# Mutating a minibinder against thioredoxin-dependent peroxiredoxin

Target, thioredoxin-dependent peroxiredoxin: MKDFLKVGDQAPEFYLPDQDGKMLKLADYAGKWLVLYFYPKDNTPGCSTEGIDFTALKDKFEDNGAEVLGISADSVKSHNNFCAKKNLGITLLSDEDKKTIQDYGVWQMKKMYGREFPGIVRTTYLINPYGEVVEVWKKVKVKEHAQKVLEKLIEKKS

Starting binder: GKELERKIQKHVDDFVEFMEFVKEEAKDQGYSKEEAKAYEFYNAIKFIVDLHDNFMNEEELDIFVKRIAKL

A model of the two together, with the target as the first chain:
């Protein structure tokens, strides 16, 4: 398993469909700040709150030159339904084969009572306009997370 | 109290809706009866863990789990 990206690393490439099936890649965001967050599963309580919170701050991110993208291993169909059900206004990318999830180091095994339990670790990367990781939040608890990311973005731009 | 009951019931309602999505996913994947049951169980665990991580202490989670066990 690849480890988490660190501050100073170049963000790996990706080429993934959004909730409408439109293919997007890292290069589409060159010259902008990018908030790239990884979450375990559509429609769980934390994932719903996280998507709602980022949606609520979307205009503030854009005013600061940033786009917000979420990535999970759910299908395009699942993301489409999730966005519709929760009124999410952010872009969600489908990584069903987990290549991007693995390249970003967020697919991890943990042992609990002698059993391995693979999954996506809730993680957010802040990526600058040159494609460099400048902040990492690992094992995210969703309360106030989107606001904290916005505050860090504003700080990094100062 | 009333606030706790409303919190628990909201998450129970959300759980029921979530499991409907999970069942639809299993059908879309063409899972056997056994595979679908395992997929549903695994995703129910994901939901419960996410609740514990973000929204509920152990006591609240215990109430929640007991309630969904009666569904």

All structures and binding outcomes here are computed predictions rather than laboratory measurements.

## N54→I

How does N54→I stack up against the starting design, the first incumbent, on predicted binding? Far behind it.

N54, on binder helix 2, rests against target V142 and hydrogen-bonds to its backbone. Isoleucine's side chain cannot make that bond, a plausible cause, though the mutant has no reliable modelled pose to check.

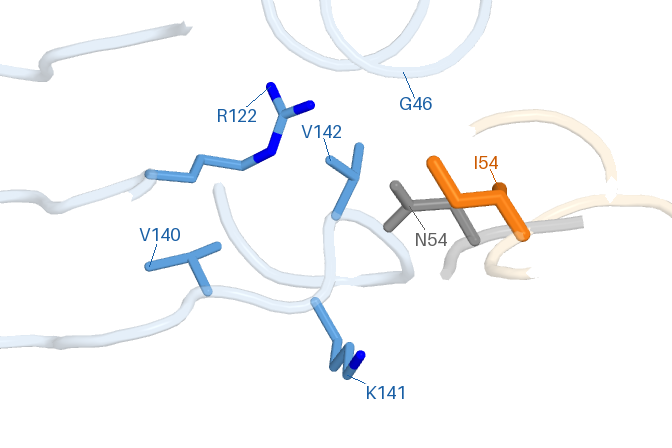
N54→I, with the old side chain gray, the new one orange, and target residues including K141 and V142 blue. Each close-up shows one of several predicted models, with close polar atoms joined by dashes; the discussion ignores those that don't recur across predictions.

## F18→V

Does F18→V hurt predicted binding? Yes, severely.

F18, on binder helix 1, lies against target loop residues K41, N43 and T44. The mutant cannot be placed with confidence; valine is probably too short to cover this stretch as the ring does.

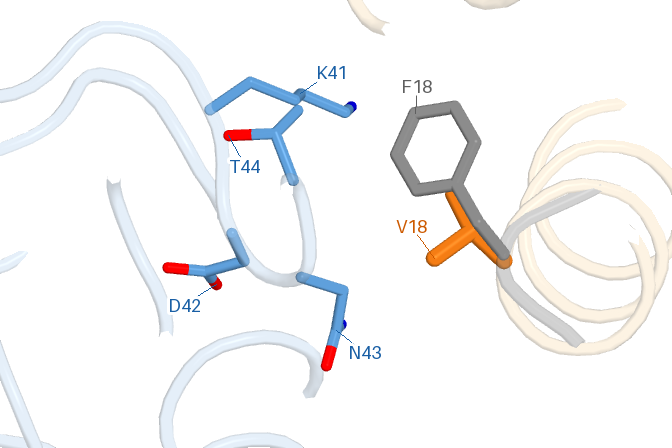
F18→V laid onto the incumbent's pose, beside target K41, N43 and T44.

## F55→Y

Is the F55→Y mutant predicted to bind less well than the incumbent? Yes, less well.

On binder helix 2, F55 meets target P45, G46 and T49. Tyrosine keeps the first two contacts and hydrogen-bonds to T49 and the P45 backbone. Elsewhere, binder F21 gains target K85, while binder D50 loses its hydrogen bond to target T44. The new bonds may not repay the cost of taking a hydroxyl out of water.

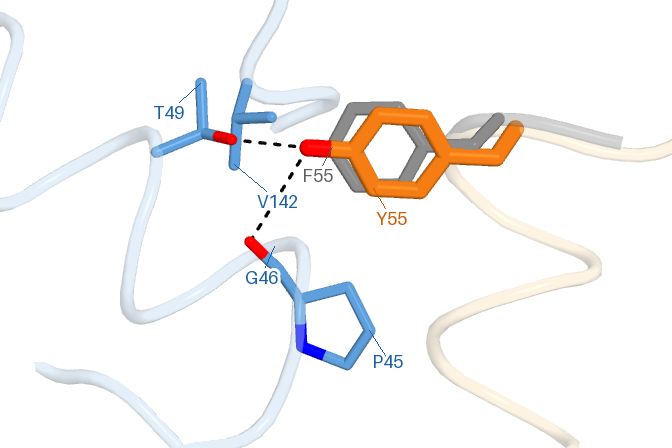
F55→Y beside target P45, G46 and T49.

## E25→L

True or false: E25→L strengthens predicted binding. False; it gets much weaker.

E25, on binder helix 1, forms a salt bridge with target K41, despite the like charge of target D74 nearby. Leucine leaves the pose uncertain, perhaps because it offers these charged surroundings no polar partner.

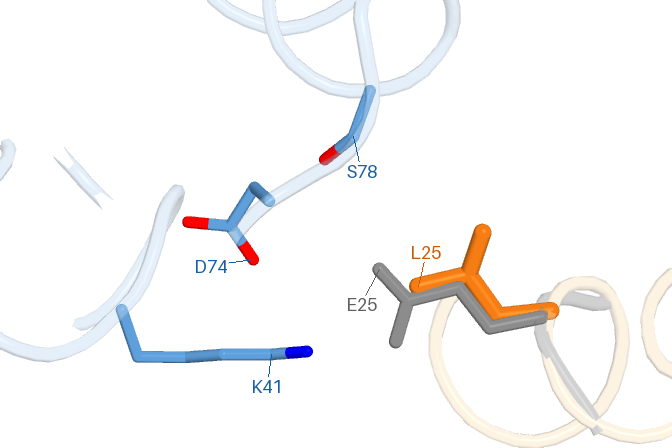
E25→L laid onto the incumbent's pose, near target K41 and D74.

## D50→N

Where does D50→N stand against the incumbent on predicted binding? Far behind.

From binder helix 2, D50 lies against target T44 and P45, hydrogen-bonds to T44 and the G46 backbone, and forms a salt bridge with R122. Asparagine has nearly the same shape, yet yields no dependable pose, suggesting that the negative charge matters.

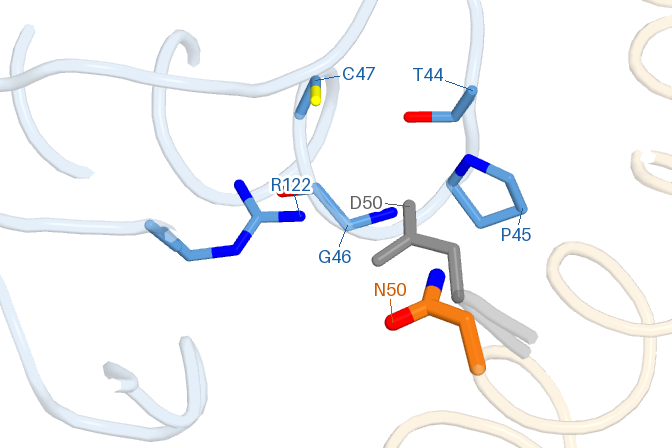
D50→N among target T44, P45, G46 and R122.

## F55→N

Is F55→N expected to hurt binding? Yes, badly.

Asparagine only grazes target P45, G46 and T49, where the binder's ring sits snugly. New contacts from binder F21 to target N81 and binder N54 to target G46 do not compensate. Together with tyrosine's result, this points to a need for nonpolar bulk.

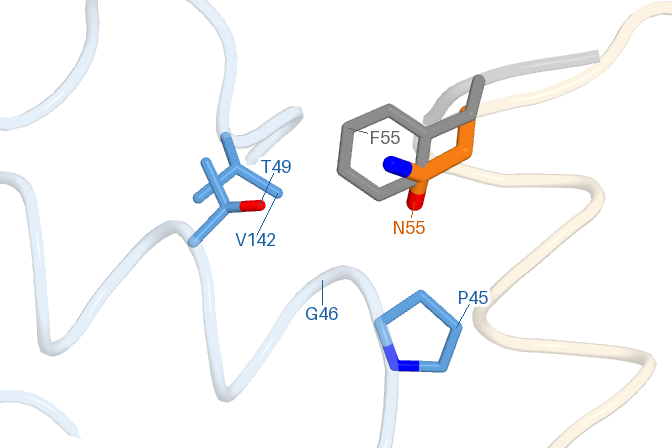
F55→N beside target P45, G46 and T49.

## D50→Y

Does the D50→Y mutant bind less well than the incumbent in the predictions? Yes, far less well.

No trustworthy pose emerges. Tyrosine cannot reproduce the binder's salt bridge to target R122, and its ring may crowd target T44 and G46.

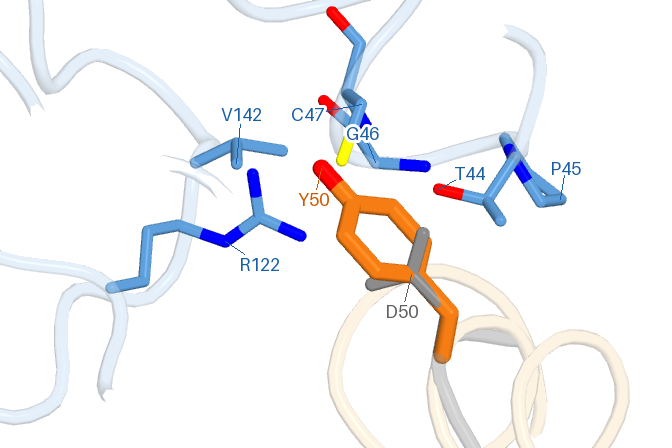
D50→Y laid onto the incumbent's pose, near target T44, G46 and R122.

## F18→Q

True or false: F18→Q improves computed binding. False; it falls sharply.

Glutamine reaches farther than valine but also leaves the binder's placement unresolved. Target K41, N43 and T44 seem to favor a broad aromatic face, even though they are polar residues.

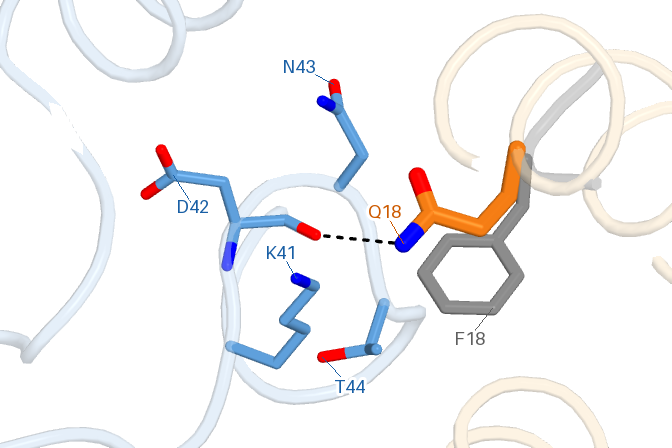
F18→Q beside target K41, N43 and T44.

## H11→Y

How does H11→Y compare with the incumbent on predicted binding? It comes out ahead and becomes the incumbent.

H11, on binder helix 1, only brushes target P45, whereas tyrosine settles against it. Aromatic rings pair well with proline, which probably explains the gain, even as binder E17 loses its packing against target K85.

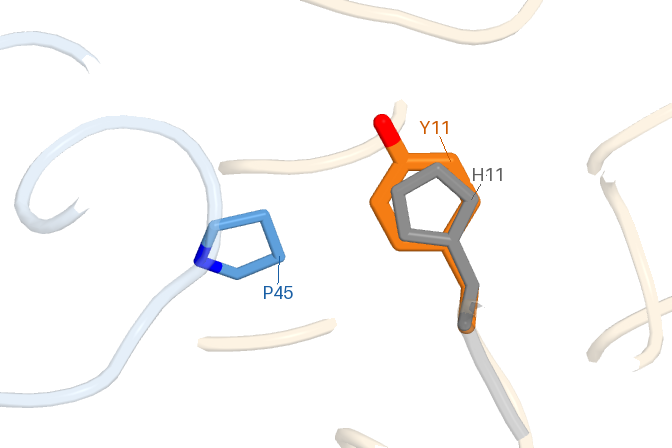
H11→Y next to target P45.

## K46→I

Does K46→I hurt predicted binding? No, it helps greatly, and the new incumbent carries both Y11 and I46.

K46, on binder helix 2, presses against target K41, another lysine. Isoleucine makes only glancing contact with target P40, K41 and T44, and binder D50 loses its hydrogen bond to T44. Added packing does not explain the gain; removing a positive charge from beside K41 may.

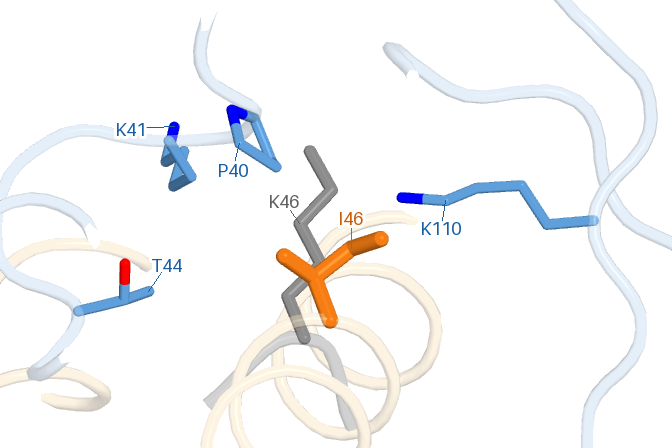
K46→I near target P40, K41 and T44.

## N54→M

Is the N54→M mutant expected to bind less well than the incumbent? Yes, it is weaker.

Methionine touches target R122, K141 and V142, and binder D50 regains its bond to target T44, but the hydrogen bond to the V142 backbone disappears. Both replacements for binder N54 are unable to make that bond, which appears to be worth more than wider contact.

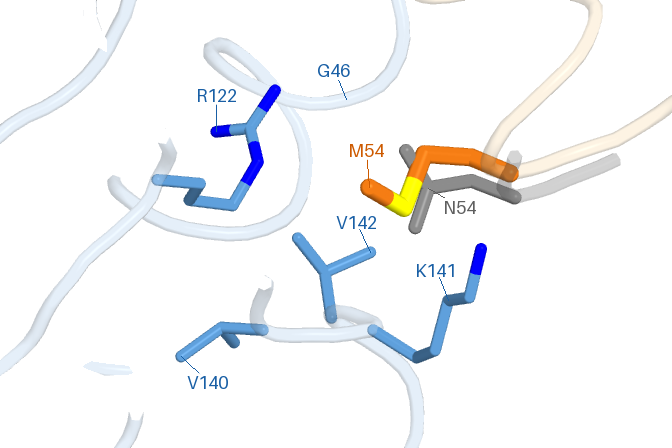
N54→M beside target R122, K141 and V142.

## D50→A

True or false: D50→A strengthens modelled binding. False; it becomes far weaker.

Alanine touches target P45 but gives up the R122 salt bridge and G46 backbone bond, the likely cause. Other contacts shift without rescuing it: binder I46 and V49 gain target F117, and the backbone of binder D53 bonds to target K141, while binder N43 and I45 lose target K41 and M112, respectively.

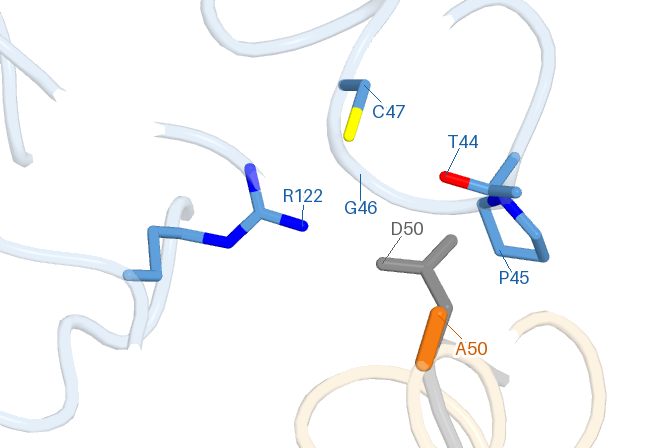
D50→A among target P45, G46 and R122.

## E25→D

How does E25→D stack up on predicted binding? Roughly level with the incumbent, which stays.

The shorter acid keeps the salt bridge to target K41 and remains near target D74, so exact length seems unimportant here.

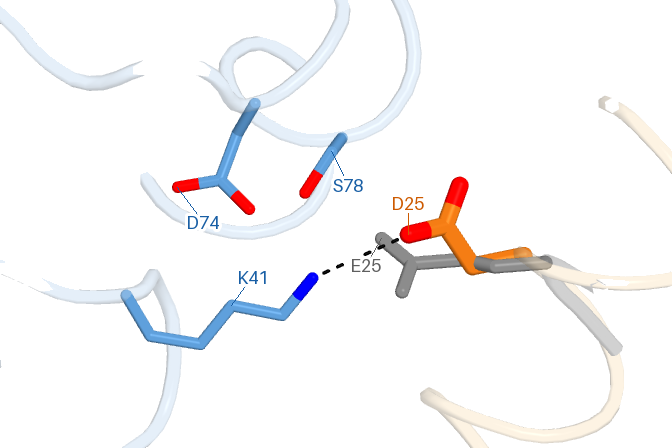
E25→D near target K41 and D74.

## D50→F

Does D50→F harm computed binding? Yes, greatly.

The mutant finds no convincing pose. Phenylalanine can neither pair with target R122 nor hydrogen-bond to the G46 backbone. Whether small, similar in size or bulky, every replacement for binder D50 lacks its charge and fares far worse.

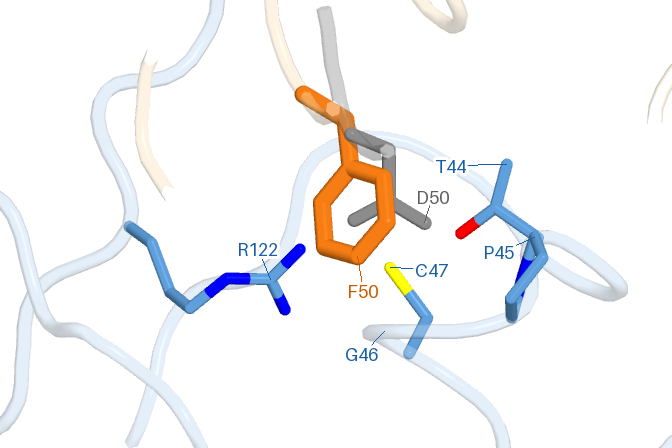
D50→F among target T44, G46 and R122.

## F21→L

Is the F21→L mutant predicted to bind less well than the incumbent? No, about as well, and F21 is retained.

On binder helix 1, the incumbent's F21 leans on target S78, while leucine meets target N43 instead. One modest contact apparently substitutes for another.

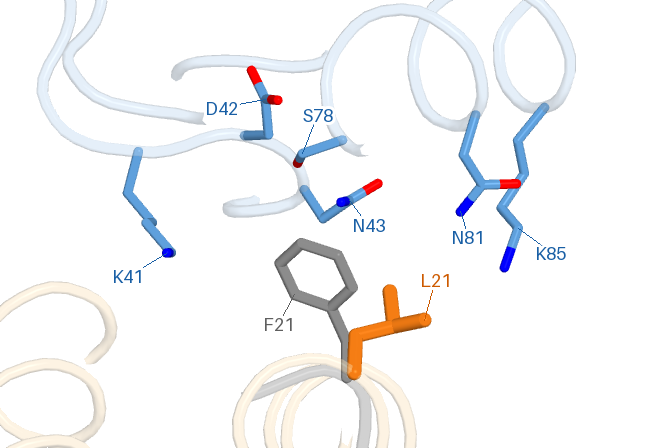
F21→L near target N43 and S78.

## E25→Q

True or false: E25→Q strengthens predicted binding. False; it is essentially unchanged, and the incumbent stays.

A hydrogen bond replaces the salt bridge to target K41, and the like-charge pairing with target D74 disappears. Binder F21 gains target K41, D42 and N43, while binder I45 loses target M112. Given leucine's poor showing in the starting design, position 25 seems to need a polar partner for K41, charged or not.

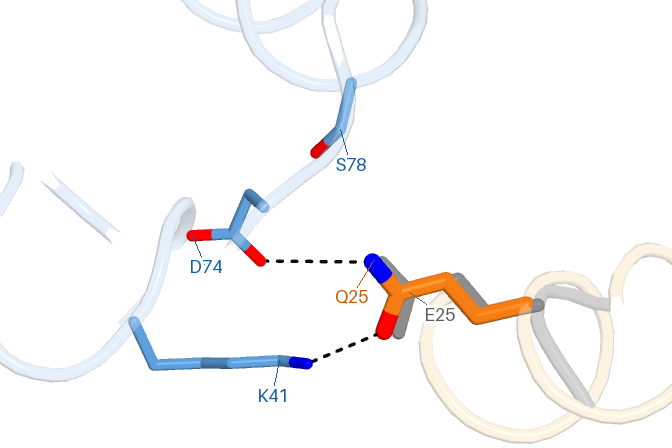
E25→Q near target K41 and D74.

## I46→R

Where does I46→R stand against the incumbent on modelled binding? Behind it.

Unlike isoleucine, arginine lies right against target K41, bringing like charges together. Binder N43 loses its contact with K41, although binder D50 recovers its bond to target T44. Lysine and arginine both trail isoleucine, supporting repulsion as the explanation.

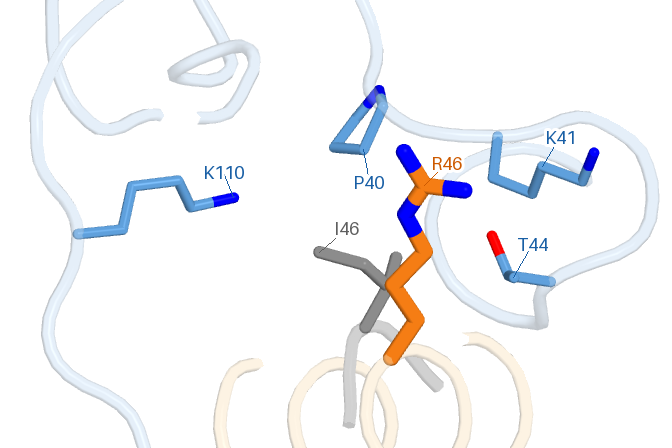
I46→R near target P40, K41 and T44.

## Y42→R

Does Y42→R hurt predicted binding? Yes, it does.

Y42, on binder helix 2, hydrogen-bonds to the backbone of target P118, whereas arginine makes no lasting contact. Binder N43 also loses target K41, and binder F21 moves from target S78 to target N43 and K85. The missing backbone bond is a likely contributor.

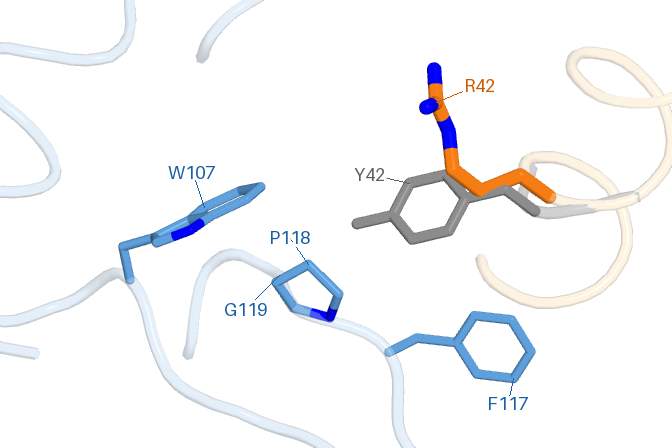
Y42→R beside target W107, F117 and P118.

## H11→Y + K46→I

The best design overall carries H11→Y + K46→I. It has a confidently modelled interface and is predicted to bind far better than the start.

Final sequence: GKELERKIQKYVDDFVEFMEFVKEEAKDQGYSKEEAKAYEFYNAIIFIVDLHDNFMNEEELDIFVKRIAKL

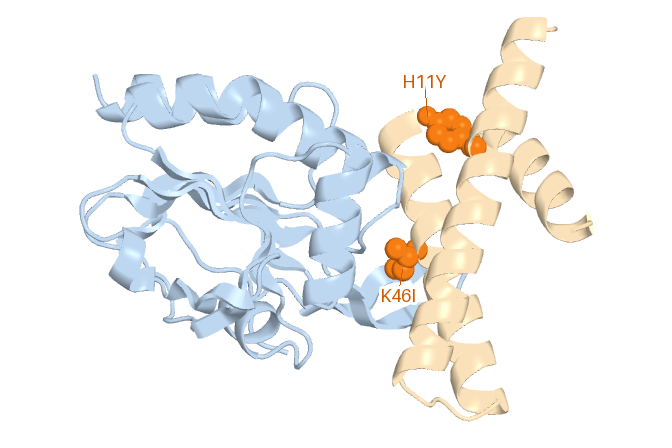
The final complex, with the target pale blue, the binder pale orange, and binder Y11 and I46 as orange spheres.

## What this target wants from a binder

The predictions favor aromatic and nonpolar cover over the target's stretch from K41 to G46. Binder F18 covers target K41, N43 and T44, while binder Y11 and F55 gather around target P45. Binder F47 and L51 join them there, though neither is tested by mutation.

They also favor precise polar partners on the binder: aspartate at 50 for target R122 and the G46 backbone, asparagine at 54 for the V142 backbone, and tyrosine at 42 for the P118 backbone. Binder position 25 accepts glutamate, aspartate or glutamine, position 21 accepts phenylalanine or leucine, and position 46 does best with uncharged isoleucine.

For predicted binding, the things to avoid in the binder are a positive charge at 46, arginine at 42, loss of the acid at 50 or the ring at 18, nonpolar replacements at 25 or 54, and added polarity at 55.